Q: The target is a DUF3630 family protein, or possibly one domain of it: MKISFSWKRDVDSIYPVCSSITDNNDDKSILSSLLMDDGGLSYDDTIPWVEEGIKRINSVLTIECASFDWDRERWRAEFTIENAQIYSLLDDSYFQILTTQQLKNALVEWKVLLESTPNIENIIEVDL

The starting design is a 90-residue minibinder: GSKTVEFKFDAKTGTAKYEDDGIKFRLRVELNPSDGKLYARLKIEDENGKALTGSLIKNAKIEKDDEEIVVTMDRAQFERLVSLAKERLQ

Folding the sequences together gives this model.
Amino acid sequence: MKISFSWKRDVDSIYPVCSSITDNNDDKSILSSLLMDDGGLSYDDTIPWVEEGIKRINSVLTIECASFDWDRERWRAEFTIENAQIYSLLDDSYFQILTTQQLKNALVEWKVLLESTPNIENIIEVDL
Amino acid sequence: GSKTVEFKFDAKTGTAKYEDDGIKFRLRVELNPSDGKLYARLKIEDENGKALTGSLIKNAKIEKDDEEIVVTMDRAQFERLVSLAKERLQ
């Protein structure tokens, strides 16, 4: 699975987006929904929570705990050493399963985008 | 009304009771240190502890001792989260 991280401009703002790479369409995966679920906060304000997500994943990958979670306003990830399940808090029949390493890679690269200078020409592609 | 709201959470469980429109919720706070600053995340759960919504608290004011965690947060942010929690219950 390939996912693209970039910046999009709207009338009064520039904001981070992610989408699957399928002929450059704007289709969104459940993983993309989790990453973009900022709870109405500015992207700068969400960076510490993304960092905490990475720390929780590392705790599971280093066997400090058997499982952990990381949730947003509408979406939640639950993960063990091998697998991460991402699902909607409103309707858990909407879910996606990744490896926990895939989720970590996505969060790390999402953080890189969020820490960059907003620029619609700045694109990060991640092969998950 | 006030621009902020204040909640007192049990320091051991990180939880507080909240009721709105006759609907009972459990509030849960998680404190996470990052770069020398303490960040708070609010979760809203149903009576049984099922997660309904949550968010990092914007500009949280946090006071903690052995008995209580006291969090002051923006009222508009809290009301948005309660609205989302009610939506999940319907």
């Amino acid at each position: 699975m390939k996912i693209s991280f970039s910046w999009k401009r709207d009338v009064d703002s520039i904001y981070p987006v992610c989408s699957s790479i399928t002929d450059n369409n704007d289709d969104k995966s459940i993983l993309s929904s989790l990453l973009m679920d900022d709870g109405g906060l500015s992207y700068d304000d969400t960076i510490p929570w993304v960092e905490e997500g990475i720390k929780r994943i590392n705790s599971v990958l280093t066997i400090e705990c058997a499982s952990f979670d990381w949730d947003r306003e509408r979406w939640r990830a639950e993960f063990t050493i091998e697998n991460a399940q991402i699902y909607s808090l409103l309707d858990d029949s909407y879910f996606q399963i990744l490896t926990t390493q895939q989720l970590k890679n996505a969060l790390v690269e999402w953080k890189v985008l969020l820490e960059s200078t907003p620029n619609i020409e700045n694109i990060i592609e991640v092969d998950l | 009304g006030s621009k902020t709201v204040e909640f007192k959470f049990d320091a051991k469980t990180g939880t507080a009771k909240y009721e709105d429109d006759g609907i009972k919720f459990r509030l849960r706070v998680e404190l996470n240190p990052s770069d020398g600053k303490l960040y708070a995340r609010l979760k809203i759960e149903d009576e049984n502890g099922k997660a309904l919504t949550g968010s990092l608290i914007k500009n949280a004011k946090i006071e903690k001792d052995d008995e209580e965690i006291v969090v002051t947060m923006d009222r508009a942010q809290f009301e948005r989260l309660v609205s989302l929690a009610k939506e999940r219950l319907q």

How does it sit on the target?

A: Every structure and effect here is a model's prediction, untested by experiment. The binder presents strands 3, 4 and 5 and its helix to a largely acidic surface. The strands reach the target's helical P48, W49, E51 and E52, along with its D71 and the loop that follows. The binder's helix meets target loop residues E73, R74, L89 and L90. Each step tries a swap on the working design, meaning the best so far.

Q: Binder R41, on strand 4, rests against target W49 and D71, forms a salt bridge with D71, and hydrogen-bonds to the backbone of D71 and R72. True or false: R41F would outperform the starting design.

A: False, it is predicted to underperform badly, with no reliable binding pose. The starting interface seems to depend on arginine's polar bonds, which phenylalanine cannot make.

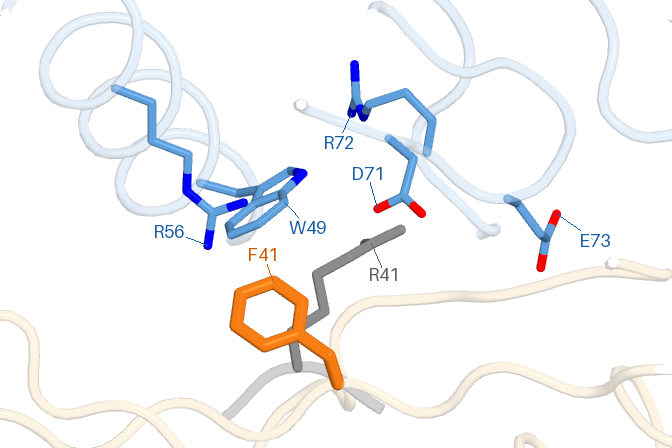
R41F laid onto the starting pose, with the old side chain gray, the new one orange, and target residues including W49, D71 and R72 blue. Dashes in these pictures mark polar contacts in a single prediction; the text counts only contacts that most of the models share.

Q: Binder F7, on strand 1, has no steady contact with the target. Does F7L leave binding unchanged?

A: No, predicted binding drops sharply, and the binder cannot be placed with confidence. Contacts don't explain this, though the ring may support the binder's own fold.

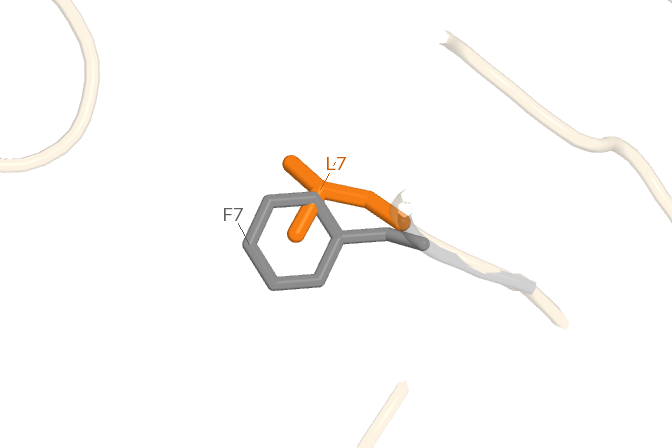
F7L laid onto the starting pose, with no target residue near enough to draw.

Q: On the binder's helix, R80 forms a salt bridge with target E73. Does R80M bring about stronger binding?

A: No, modelled binding weakens. Methionine only grazes target G39 and E73. Binder N32 gains a hydrogen bond to target E52, but binder G54 loses its backbone bond to E73, and binder R41 its packing against D71. The salt bridge probably helps hold that target loop against the binder.

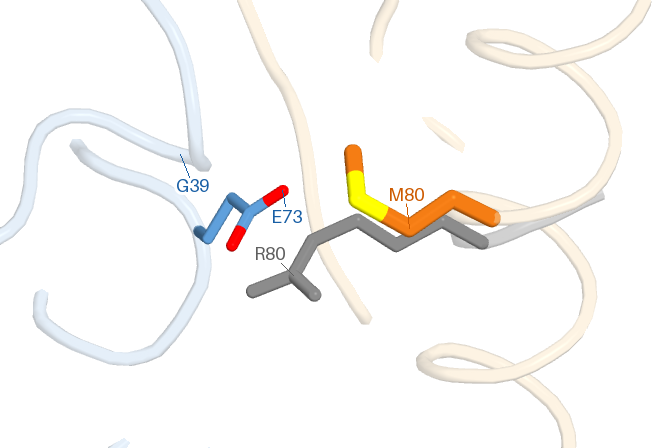
R80M beside target G39 and E73.

Q: Binder L52, on strand 5, just brushes target E73 and L89. Would L52Y make the binder better?

A: Probably not; it looks unchanged in the prediction. Tyrosine skims the same residues, apparently too lightly to matter, so L52 stays.

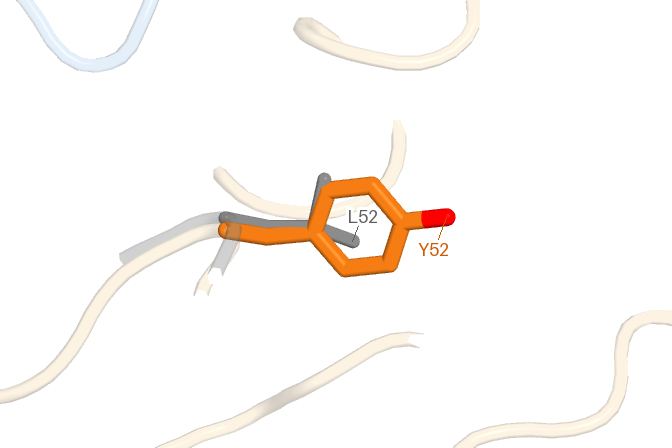
L52Y, with no target residue close enough to show.

Q: Binder S34, on strand 3, hydrogen-bonds to target E51. Would S34M be a stronger or a weaker candidate?

A: Far weaker, the prediction suggests, and no dependable pose emerges. Methionine cannot replace the hydroxyl's bond to glutamate, and its length may be hard to accommodate.

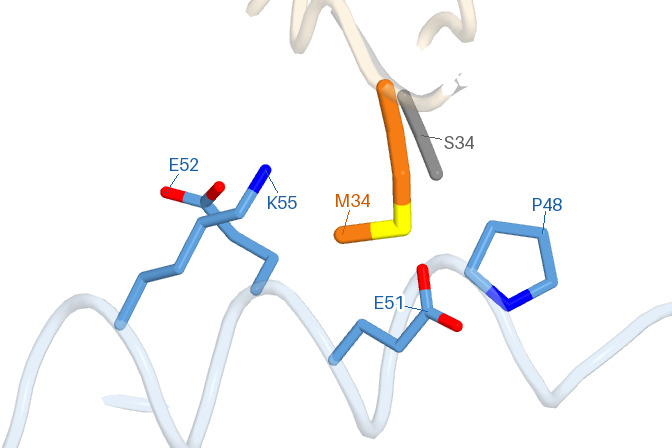
S34M on the starting pose, near target P48, E51, E52 and K55.

Q: Back to binder R41 and its hold on target W49, D71 and R72. True or false: R41Y would outperform the working design.

A: False, it is expected to do much worse, and its placement is uncertain. Tyrosine's hydroxyl apparently cannot stand in for arginine's charge and hydrogen bonds in this setting.

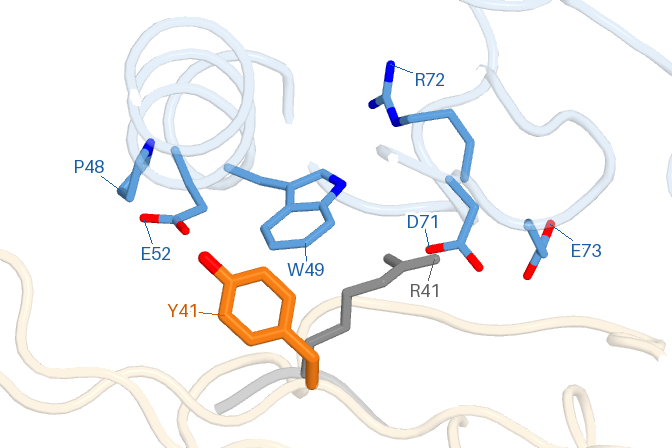
R41Y on the starting pose, with target residues including W49, D71 and R72.

Q: Binder T53, on strand 5, hydrogen-bonds to the backbone of target E73. Does T53Y leave binding unchanged?

A: No, computed binding falls steeply, with no convincing pose. Threonine holds its hydroxyl close to the main chain, so the much longer tyrosine probably loses that bond and crowds the loop.

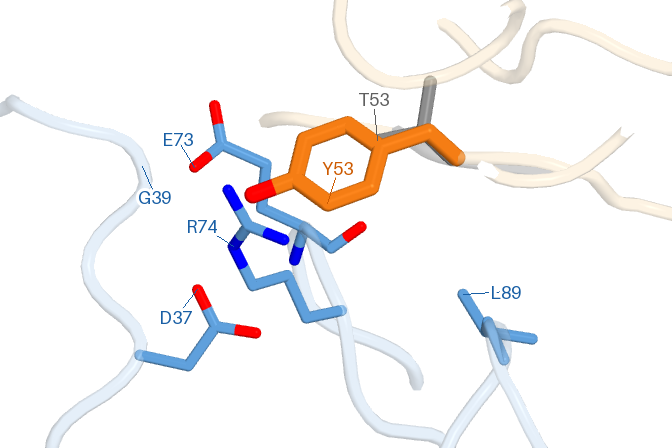
T53Y on the starting pose, with target residues including G39, E73 and R74.

Q: R41E reverses the charge of the binder residue paired with target D71. Does stronger binding result?

A: No, predicted binding weakens greatly, and no clear complex forms in the model. Glutamate would likely repel D71 where arginine attracts it.

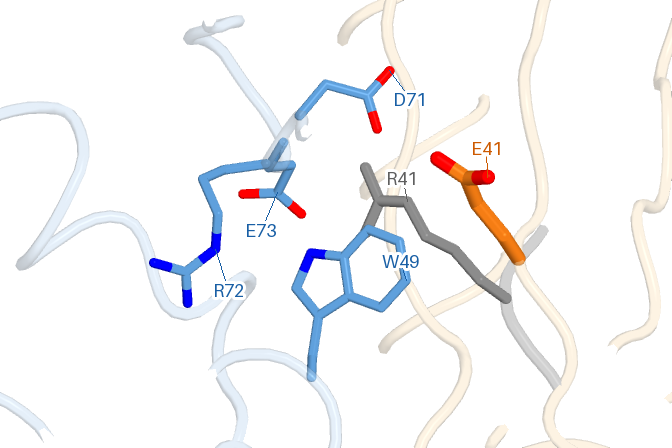
R41E on the starting pose, near target W49, D71, R72 and E73.

Q: R41K keeps a positive charge on the binder opposite target D71. Would that make the binder better?

A: Probably not; it looks far worse and has no trustworthy predicted pose. Charge alone seems insufficient, perhaps because lysine lacks the flat, branched tip that lets arginine pack while donating several hydrogen bonds.

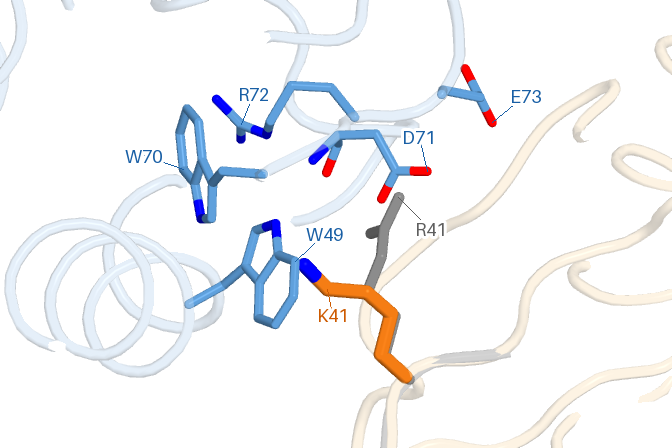
R41K on the starting pose, with target residues including W49, D71 and R72.

Q: Binder A51, in a loop, scarcely reaches target R76 and L89. Would A51L be a stronger or a weaker candidate?

A: Stronger, by the prediction. Leucine packs against target D71, R76 and L89, plausibly filling space that alanine leaves empty. A51L joins the working design.

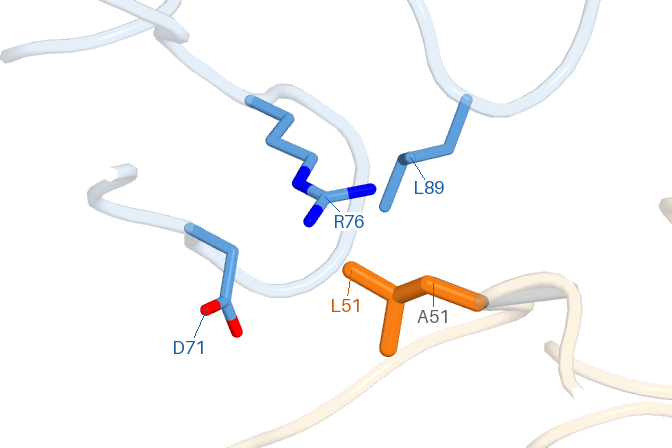
A51L beside target D71, R76 and L89.

Q: With L51 in place, binder R41 still lies against target W49 and bonds to D71. True or false: R41K would outperform this working design.

A: False, it is again predicted to fall far short, without a settled pose. The added leucine does not seem to make up for losing arginine.

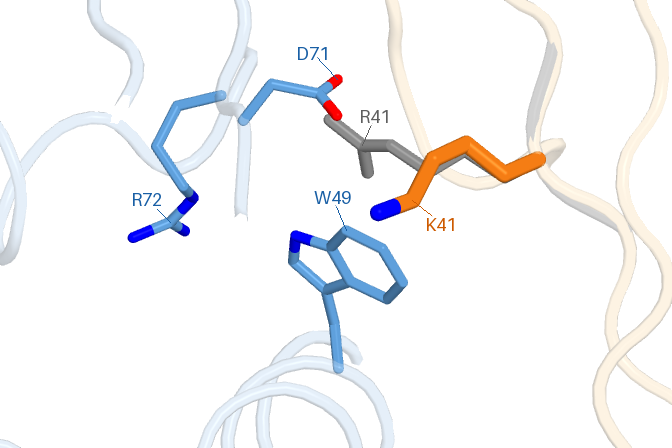
R41K laid onto the working design's pose, near target W49, D71 and R72.

Q: Binder N32, on strand 3, leans on target E52. Does N32F leave binding unchanged?

A: No, predicted binding goes up. The ring contacts target P48 and W49 as well as E52, and binder S34 now meets P48 too. Binder D35 sits clear of target E51, while binder R88 loses its contacts with target L89 and nears the like-charged R74. Covering the nonpolar patch on the target's helix probably explains the gain, and N32F is kept.

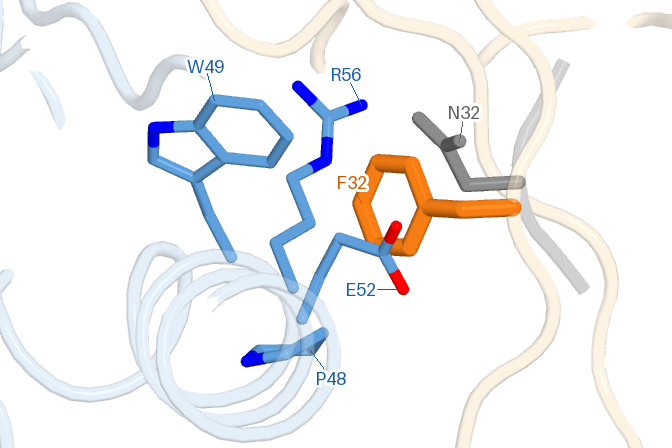
N32F beside target P48, W49, E52 and R56.

Q: Next door, binder P33 hydrogen-bonds through its backbone to target K55. Does P33E bring about stronger binding?

A: No; modelled binding about matches the working design. Glutamate keeps the backbone bond and adds no salt bridge, so the side chain seems to matter little. P33 stays.

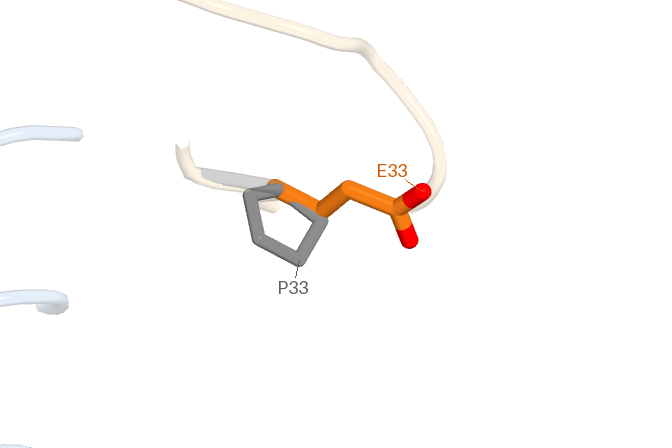
P33E, with no target residue within drawing range.

Q: On the binder's helix, R88 now bonds to the backbone of target E73 and lies against the positive R74. Would R88N make the binder better?

A: Probably not; the prediction looks much the same. Asparagine gives up those contacts and touches target L90, while binder E87 gains a salt bridge with R74. The gains and losses may cancel, and R88 stays.

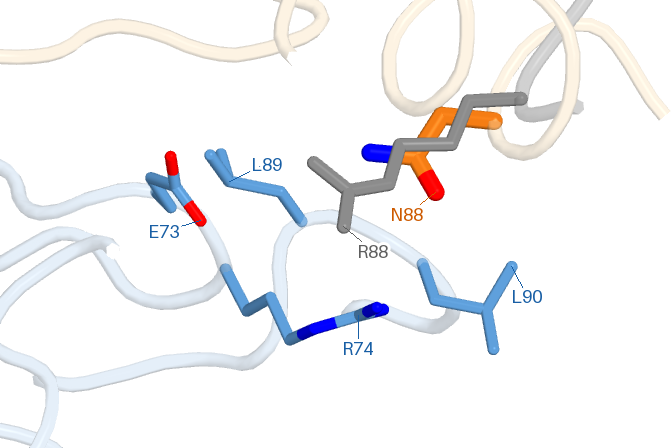
R88N beside target E73, R74, L89 and L90.

Q: Binder G54, on strand 5, now only skims target D71, R72 and E73. Would G54H be a stronger or a weaker candidate?

A: Weaker, it seems from the model. Histidine packs against target W49, D71 and R72 and bonds to the backbone of D71 and E73. However, binder R41 loses its bond to the D71 backbone and nears the positive target R56, and binder P33 loses its bond to K55. The larger residue may disturb its neighbours more than it helps.

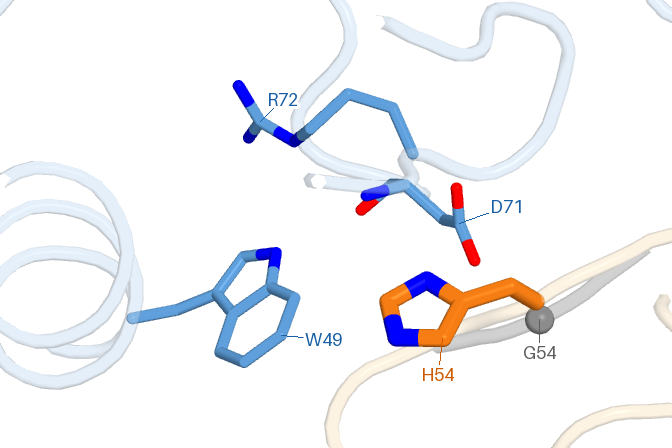
G54H beside target W49, D71 and R72.

Q: Binder S34 now touches target P48 as well as bonding to E51. True or false: S34N would outperform the working design.

A: False, the two are predicted to roughly tie. Asparagine keeps both contacts, though binder P33 loses its bond to target K55. A small hydrogen-bond donor seems sufficient here, and S34 stays.

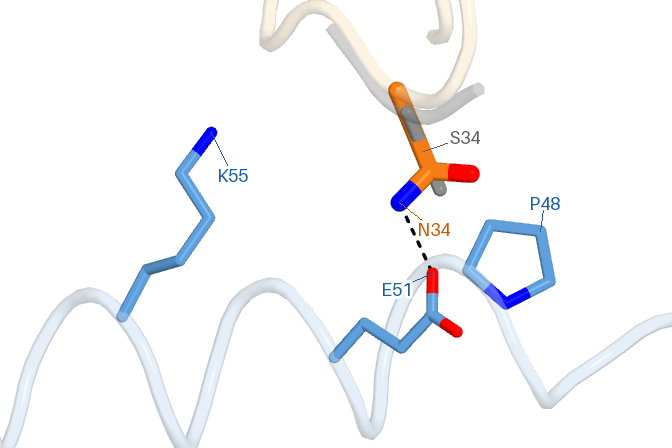
S34N beside target P48, E51 and K55.

Q: The working design carries L51 and F32, and its R41 still rests on target W49 and bonds to D71 and R72. Does R41F leave binding unchanged at this step?

A: No, predicted binding goes up, and the swap is kept. Phenylalanine packs against target W49 and D71 without arginine's polar bonds, while binder D35 comes near target E51 again. The same swap does far worse in the starting design, so its surroundings matter. Perhaps F32 and L51 now secure the interface and let the ring complete a nonpolar patch around W49, though their separate roles are not isolated.

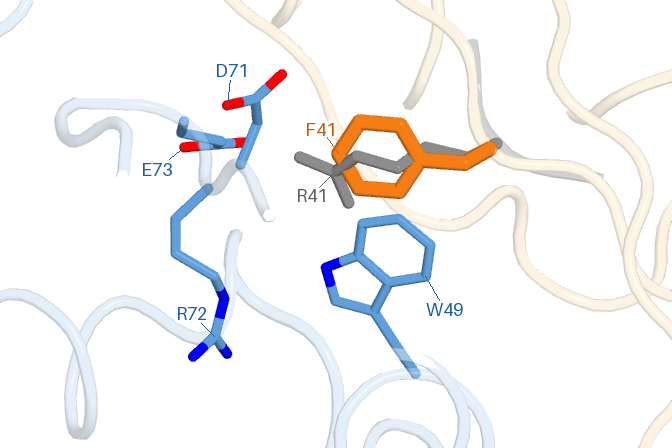
R41F beside target W49, D71, R72 and E73.

Q: On the binder's helix, L81 sits against target E73. Does L81H bring about stronger binding?

A: No; expected binding stays about level. Histidine only brushes target G39 and E73, but binder G54 gains a backbone bond to target R72, and binder D35 is no longer near target E51. These shifts may offset the lost packing. L81 stays.

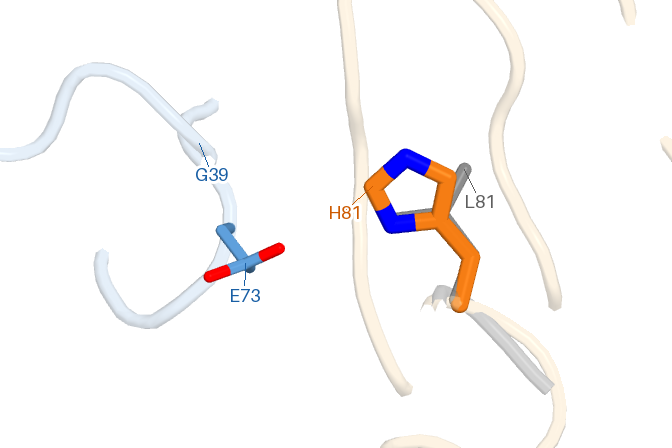
L81H beside target G39 and E73.

Q: Which design ranks best overall?

A: The one carrying A51L, N32F and R41F: GSKTVEFKFDAKTGTAKYEDDGIKFRLRVELFPSDGKLYAFLKIEDENGKLLTGSLIKNAKIEKDDEEIVVTMDRAQFERLVSLAKERLQ

It is predicted to bind far better than the start, and its interface is modelled with confidence.

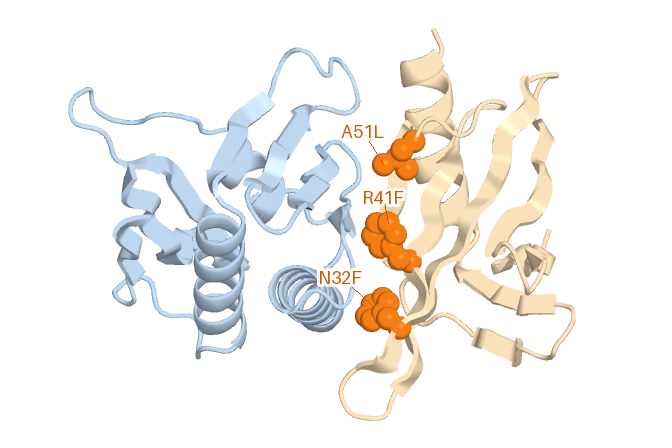
The whole final complex, with the target pale blue, the binder pale orange, and the side chains from A51L, N32F and R41F as orange spheres.

Q: So what does this target want from a binder?

A: Despite the target's many charges, the predictions favor a nonpolar centre: phenylalanines at binder positions 32 and 41 around target W49, and leucine at 51 against target D71, R76 and L89. Binder Y39 and L56 extend that packing, though no swap probes them. Position 41 depends on context, favoring arginine over every alternative tried until both F32 and L51 are present.

Around that centre, the predictions favor specific polar partners: a small hydrogen-bond donor at binder position 34 for target E51, threonine at 53 for the backbone of target E73, and arginine at 80 for its charge. Binder positions 33, 52, 81 and 88 tolerate the swaps tried without benefiting.

They argue against bulky residues at 53 and 54, where the binder runs close to the target's loop, and against methionine at 34 or 80. They also disfavor trading binder F7 for leucine, or removing R41 before the surrounding packing is in place.